# Fitting a nanobody to the side of thioredoxin

How does a binder cover greasy side chains when charged and polar groups sit right beside them? That is the problem on this Bacillota thioredoxin, where the site spans a helix, several strands and the N-terminal tail. All structures and binding outcomes here are computed, not measured.

Target sequence: MLDDPGLIIIDFWAEWCQPCKMMAPVFAELNGEEDKVKFCKVNVDEQPNLASMFGIDSIPTLAVVQDRHTLTGMVGVHDKADIKAMLEKCKA

Starting nanobody: QVQLQESGGGLVQAGGSLRLSCAASGNIDSIIFVGWYRQAPGKEREFVAGILFSIIGYADSVKGRFTISRDNAKNTVYLQMNSLKPEDTAVYYCAALLYDSEPLYWGQGTQVTVSS

Computed backbone of the complex, before any changes:
Amino acid sequence: MLDDPGLIIIDFWAEWCQPCKMMAPVFAELNGEEDKVKFCKVNVDEQPNLASMFGIDSIPTLAVVQDRHTLTGMVGVHDKADIKAMLEKCKA
Amino acid sequence: QVQLQESGGGLVQAGGSLRLSCAASGNIDSIIFVGWYRQAPGKEREFVAGILFSIIGYADSVKGRFTISRDNAKNTVYLQMNSLKPEDTAVYYCAALLYDSEPLYWGQGTQVTVSS
């Protein structure tokens, strides 16, 4: 099971969530650029227990995990620069 | 892709205990979540317990009675079920989520029957 150290960023989303869809291309672009970060998407309608375990109250929400511990997160729609800045802080 | 194999189900009297095992194989290094779900006849499949990274969660109906744990050396997740009740009777399914996949992967299930 996943024991390898590294950053994982999780996008909590749903089909009915238009702001989530606005952020999807930005998430995909970052995935193509960030070699050391694993990108994961969790559909909250399909996996409601996973959203609950993370304490997700609203979507879209990004959560950053390292060494199986949540480091930080962002609620709402954010641009590429904001997300990249958050990821760079987690790398430090 | 990942394969999940459940074991440890059976018939037990109320108040008894069982330990379920879920052995994972295949692309196991991508697994971020492993958990147990159950489905009783005529009911929808429901979450029982799971491990998401370092976070452990339980359904309210099993808290204090069931304990989930994992052994990474064996790529196996366990569900220790104590103080079993007839309402715990169900097929128990192991499920996994990989970071690069959106749907859960499912095992074939193991029957747990708790007699009164």

Numbering runs sequentially along each chain, without an antibody scheme. Substitutions are always in the binder, and each mutant is built on and compared with the current lead, initially the starting nanobody.

## I32T

Binder I32, in CDR1, only grazes target L2, I8 and C40. Can threonine take its place?

Result: Predicted affinity is far lower, and no reliable pose emerges. Isoleucine may support the loop or shield these nonpolar groups more than its light contacts suggest.

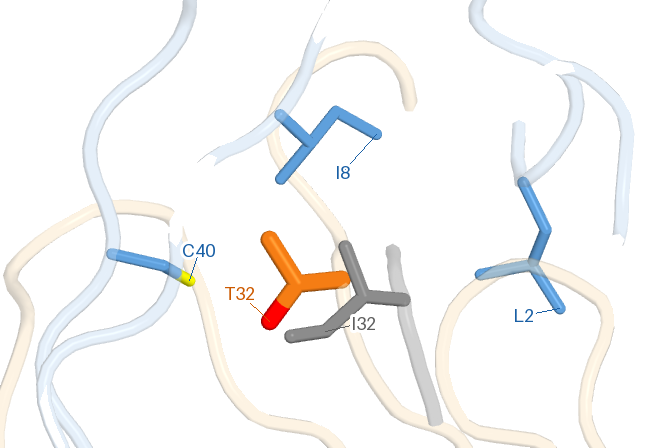
I32T near target L2, I8 and C40, with the old side chain gray, the new one orange and target residues blue. The close-ups each come from a single predicted structure, whose polar contacts are dashed; some don't hold up in repeat predictions, and the text doesn't count them.

## Y99D

In CDR3, Y99 rests against target K38 and C40. What does an aspartate do beside that lysine?

Result: Predicted binding is sharply reduced, with no trustworthy pose. A short acid probably cannot replace the ring's packing.

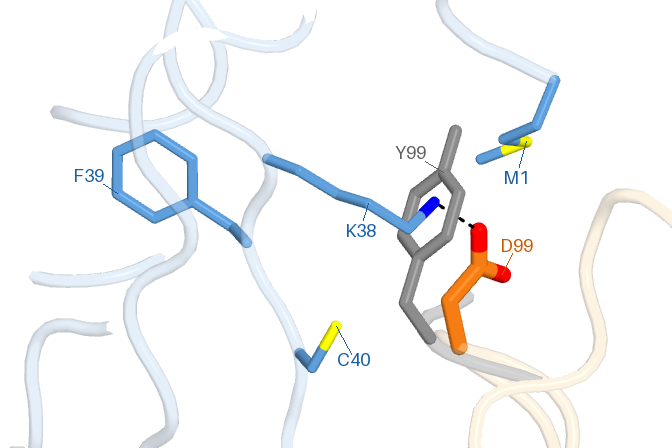
Y99D with target K38, F39 and C40.

## L52A + S54D

In CDR2, L52 packs against target L50, M53 and F54, while S54 touches target R68 and hydrogen-bonds to its backbone. How do a smaller side chain and an acid fare?

Result: Predicted affinity is higher, and this mutant becomes the current lead. A52 still touches target F54, D54 hydrogen-bonds to target T70, and binder F33 reaches target M53, although hydrogen bonds to the target's tail are lost. The loop may settle more comfortably, but neither substitution can be credited alone.

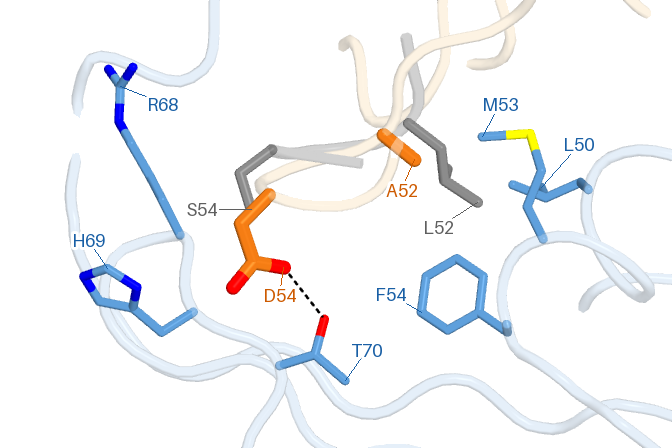
L52A + S54D with target L50, M53, F54, R68 and T70.

## V34M

Binder V34 lies against target M1. Does a longer side chain matter here?

Result: Predicted binding is essentially unchanged, so valine stays. Methionine makes the same contact, apparently adding nothing.

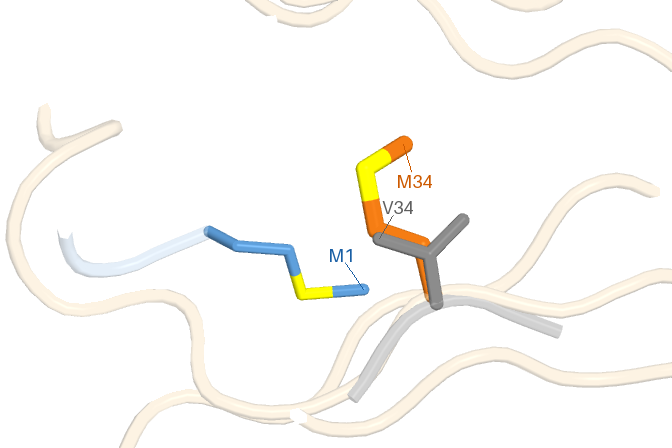
V34M with target M1.

## I31G + D54S + I55L

Binder I31 touches target M1, D54 hydrogen-bonds to target T70, and I55 packs on target M53, F54 and T70. What follows from changing all three?

Result: The combination is expected to hurt badly, and the pose becomes uncertain. Lost packing or a looser CDR1 could be responsible, but the effects cannot be separated.

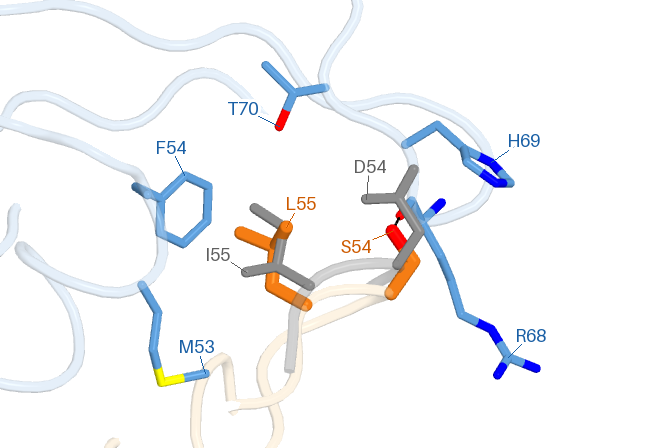
I55L and D54S with target M53, F54, R68 and T70.

## F53G + Y99R + L104P

Binder F53 nestles among target I8, F54, V65 and R68. Y99 meets target K38 and C40, and L104 meets target Q47. How does the interface respond?

Result: Predicted affinity is much lower, with no dependable pose. Removing the ring from its nonpolar pocket is a plausible cause, though proline could also distort CDR3.

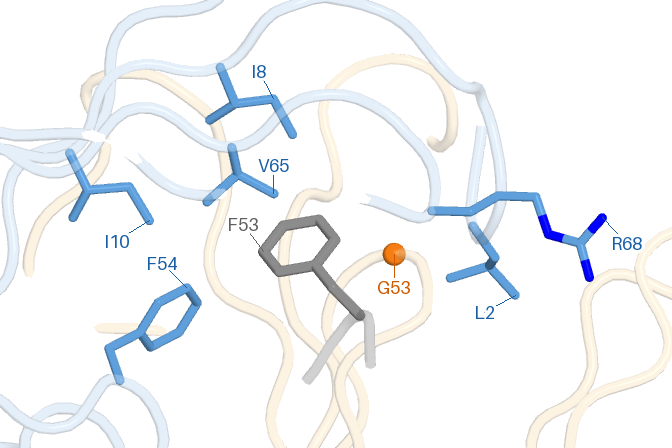
F53G with target I8, F54, V65 and R68.

## I28M + L104Y

Binder I28 brushes target M1 and L2, and L104 packs on target Q47. What do methionine and tyrosine bring?

Result: Predicted binding is greatly reduced. Y104 keeps the contact with target Q47, but M28 finds no steady partner and binder I31 leaves target M1. These modest shifts hardly explain so large a drop.

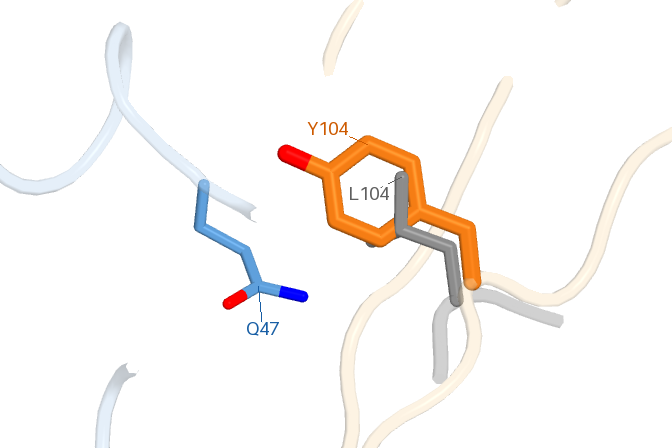
L104Y with target Q47.

## F33Y + I56T + L104G

Binder F33 covers target L50 and M53, I56 skims target M53, and L104 touches target Q47. What happens with two hydroxyls and a glycine?

Result: Predicted binding is about the same, and the current lead stands. Y33 preserves the ring's packing, while G104 lets go of target Q47. That contact may be dispensable, or offset by a restored backbone hydrogen bond from binder I31 to target L2.

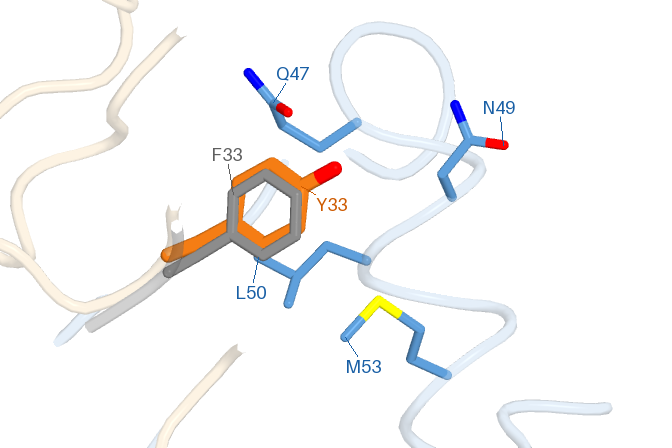
F33Y with target L50 and M53.

## I31N + F53I + I55T

Binder I31 contacts target M1, F53 contacts target I8, F54, V65 and R68, and I55 contacts target M53, F54 and T70. Will smaller or more polar replacements serve?

Result: Predicted affinity is far lower. The pose shifts, N31 has no steady contact, I53 misses target I8, and T55 retains only target M53. Thinner hydrophobic coverage is the likely cost.

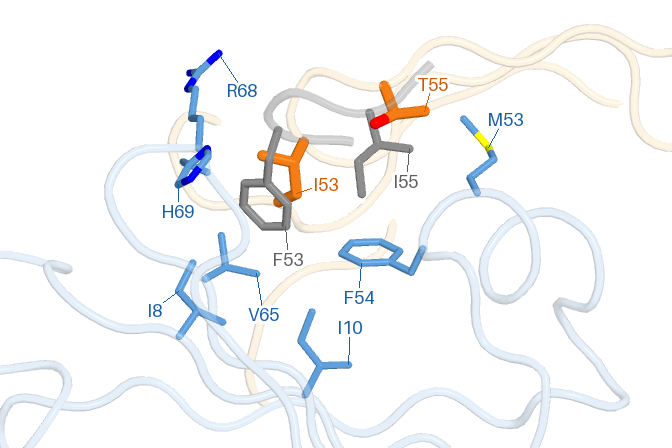
F53I and I55T with target I8, M53, F54 and V65.

## G50V + L104N

Binder G50, in CDR2, barely reaches target M53, and L104 leans on target Q47. What comes of valine and asparagine?

Result: The pair is expected to hurt considerably. N104 scarcely touches target Q47. V50 packs on target L50 and M53, but binder F33 loses target M53, and binder A52 and F53 lose target F54. The added bulk may wedge its neighbors off the helix.

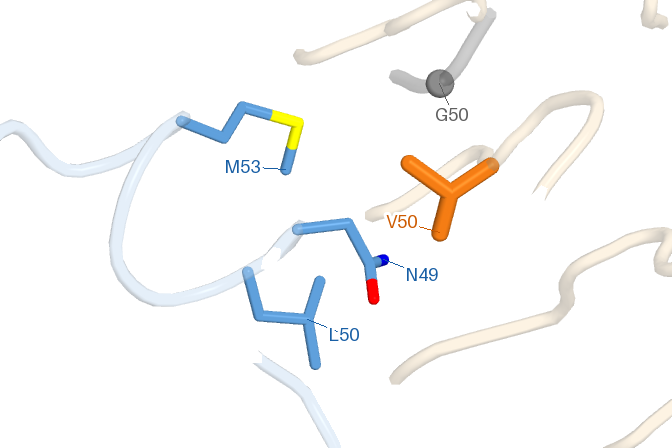
G50V with target N49, L50 and M53.

## I51F + A52N

Binder I51 grazes target M53, and A52 touches target F54. Is there room for larger residues?

Result: Predicted binding is reduced. F51 reaches target L2 and N52 keeps target F54, but binder F53 loses that same phenylalanine. The new contacts may come at the expense of a better one.

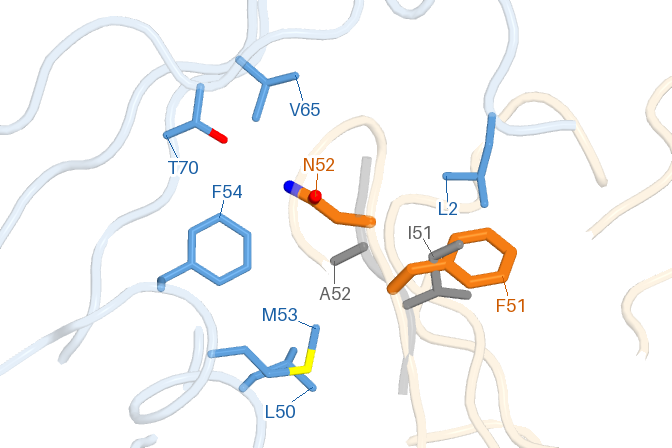
I51F + A52N with target L2, M53 and F54.

## I31W

Binder I31 packs against target M1. What does tryptophan make of that spot?

Result: Predicted affinity is lower. W31 makes no lasting contact, and binder V34 also loses target M1, suggesting that the large ring fits poorly beside the tail.

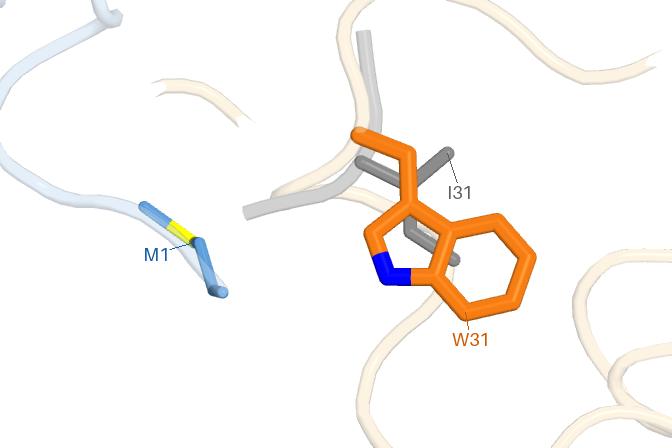
I31W with target M1.

## I28W + F53Y

Binder I28 lightly touches target M1 and L2, while F53 sits among target I8, F54, V65 and R68. How do these aromatic replacements compare?

Result: Predicted binding is roughly unchanged, so neither is kept. W28 packs on and hydrogen-bonds to target M1, and binder D54 forms a salt bridge with target R68. Y53, however, trades target F54 and V65 for M1 and P5. Gains and losses seem to cancel.

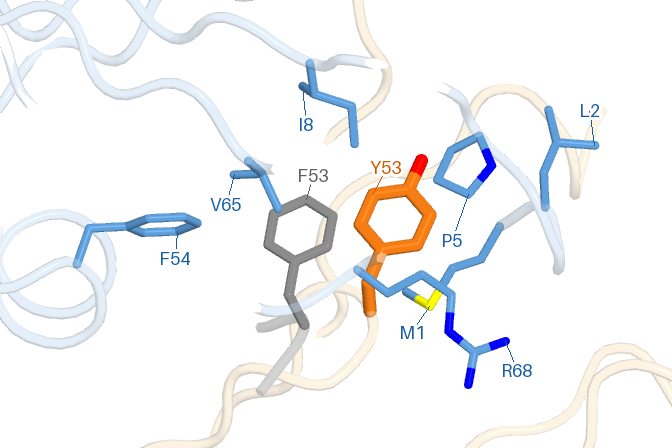
F53Y with target M1, P5, I8, F54, V65 and R68.

## I28M + F33T + I56W

Binder F33 packs on target L50 and M53, whereas I28 only brushes the target's tail and I56 its M53. Can bulk be redistributed this way?

Result: Predicted binding is heavily reduced, and no convincing pose remains. Losing the ring over the helix may contribute, but I28M also appeared in an earlier steep decline.

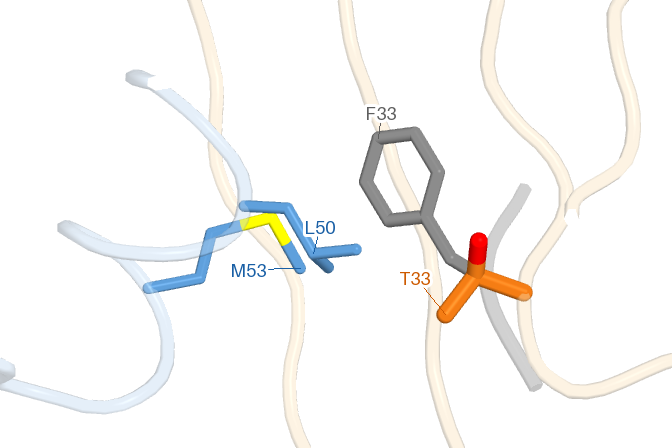
F33T with target L50 and M53.

## G50T + Y99G

Binder G50 lies just within reach of target M53, and Y99 covers target K38 and C40. What if one grows and the other shrinks?

Result: Predicted affinity is much lower. G99 barely meets target C40 and K41. T50 touches target M53, while binder F33 and A52 lose helix contacts, as they did with valine. Both crowding and lost strand packing are plausible causes.

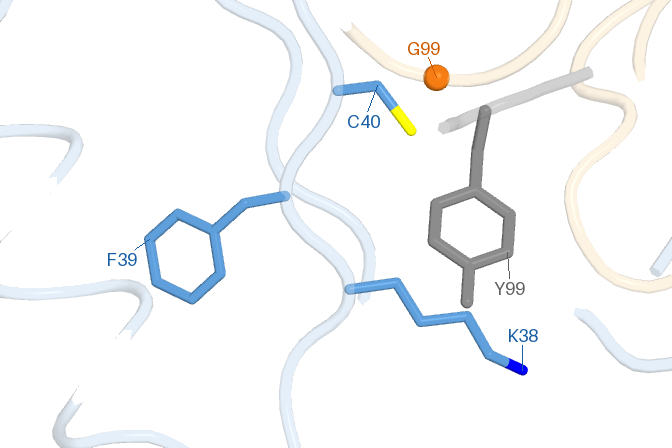
Y99G with target K38, F39 and C40.

## L97F

In CDR3, L97 makes glancing contact with target V42, Q47 and L50. What changes with a ring?

Result: Predicted binding is improved, making this mutant the current lead. F97 packs against all three, probably filling space that leucine left open.

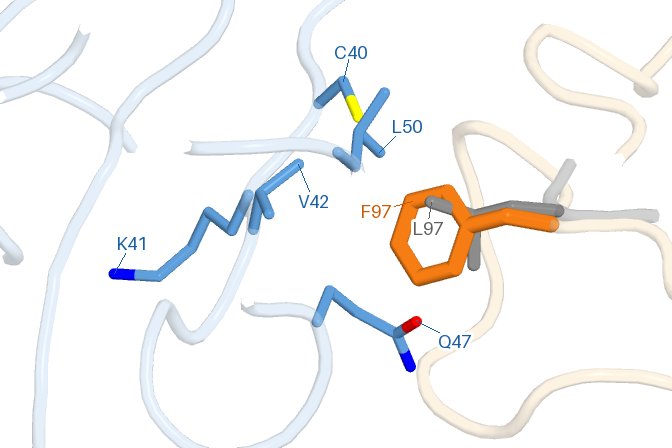
L97F with target V42, Q47 and L50.

## L104R

Binder L104 packs on target Q47. Does arginine suit this polar neighbor?

Result: The substitution is expected to hurt. R104 hydrogen-bonds to target Q47 and the backbone of target E46, yet these exposed bonds may not repay the cost of displacing water and ordering a flexible side chain.

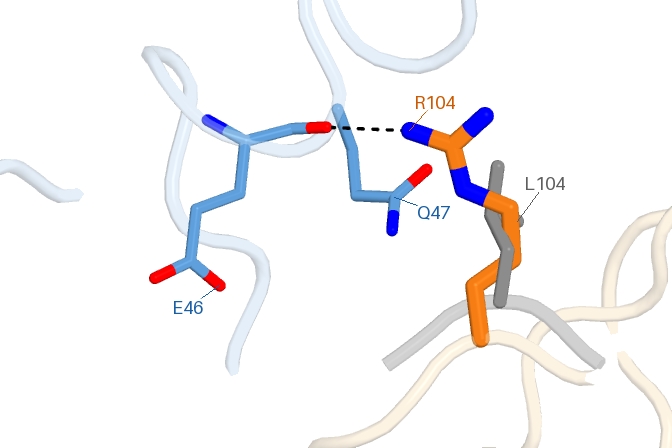
L104R with target E46 and Q47.

## Y99R + P103R + L104R

Binder Y99 contacts target K38 and C40, P103 has no steady partner, and L104 contacts target Q47. How do three arginines behave in CDR3?

Result: Predicted affinity is higher, and all three enter the current lead. R99 forms a salt bridge with target D4 and packs on target I8, K38 and C40, despite the lysine's like charge. R103 has no stable contact, R104 packs on target Q47, and binder E102 gains a hydrogen bond to target K41's backbone. Since L104R alone was unfavorable, R99 or a reshaped loop is the likelier source of the gain.

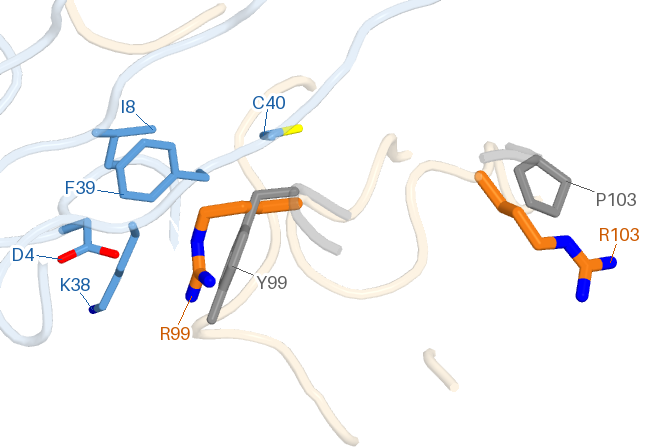
Y99R and P103R with target D4, I8, K38 and C40.

## G50Y + I56F + E102D

Binder G50 and I56 skim target M53, while E102 packs on target K41 and hydrogen-bonds to its backbone. What do two rings and a shorter acid do?

Result: Predicted binding is drastically reduced, with no credible pose. Tyrosine may crowd position 50, and aspartate may fall short of target K41.

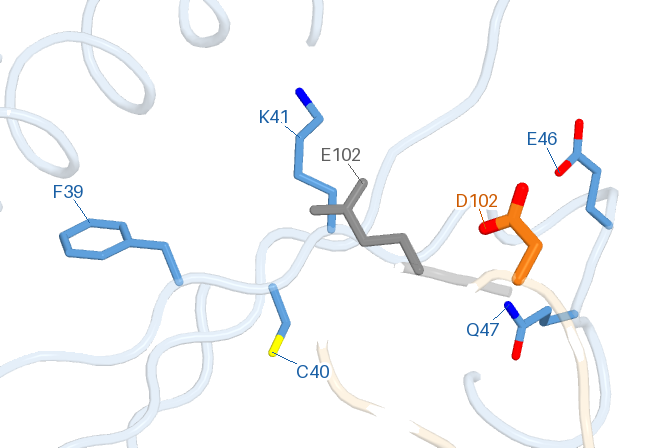
E102D with target C40, K41 and E46.

## What this target wants

The best design carries L52A + S54D + L97F + Y99R + P103R + L104R, and its predicted affinity is far higher than the start's, with a confidently modelled interface.

Final nanobody: QVQLQESGGGLVQAGGSLRLSCAASGNIDSIIFVGWYRQAPGKEREFVAGIAFDIIGYADSVKGRFTISRDNAKNTVYLQMNSLKPEDTAVYYCAAFLRDSERRYWGQGTQVTVSS

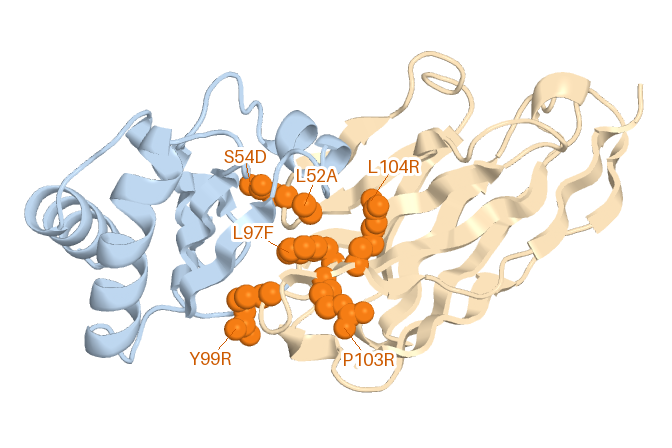
The final complex, with the target pale blue, the binder pale orange and side chains that differ from the start as orange spheres.

The predictions favor a hydrophobic center: binder F53 among target L2, I8, F54 and V65, an aromatic at 33 and isoleucine at 55 over the helix, and F97 against target C40, V42, Q47 and L50. In CDR1 they favor isoleucine at 31, beside the target's tail, and at 32.

Around that center, they favor a side chain at 99 long enough to pack across the strands, with arginine also reaching target D4. Binder D54, accompanied by a small A52, ends up hydrogen-bonded to target H69, while binder E102 holds target K41's backbone and framework Y37 bonds to target N49.

They disfavor threonine at 32, tryptophan at 31 and aspartate at 99. Mutants that enlarge G50 or remove the ring at 33 or 53 also fare poorly, though always with other substitutions present. Extra hydrogen bonds at the exposed edge do not by themselves ensure higher predicted affinity.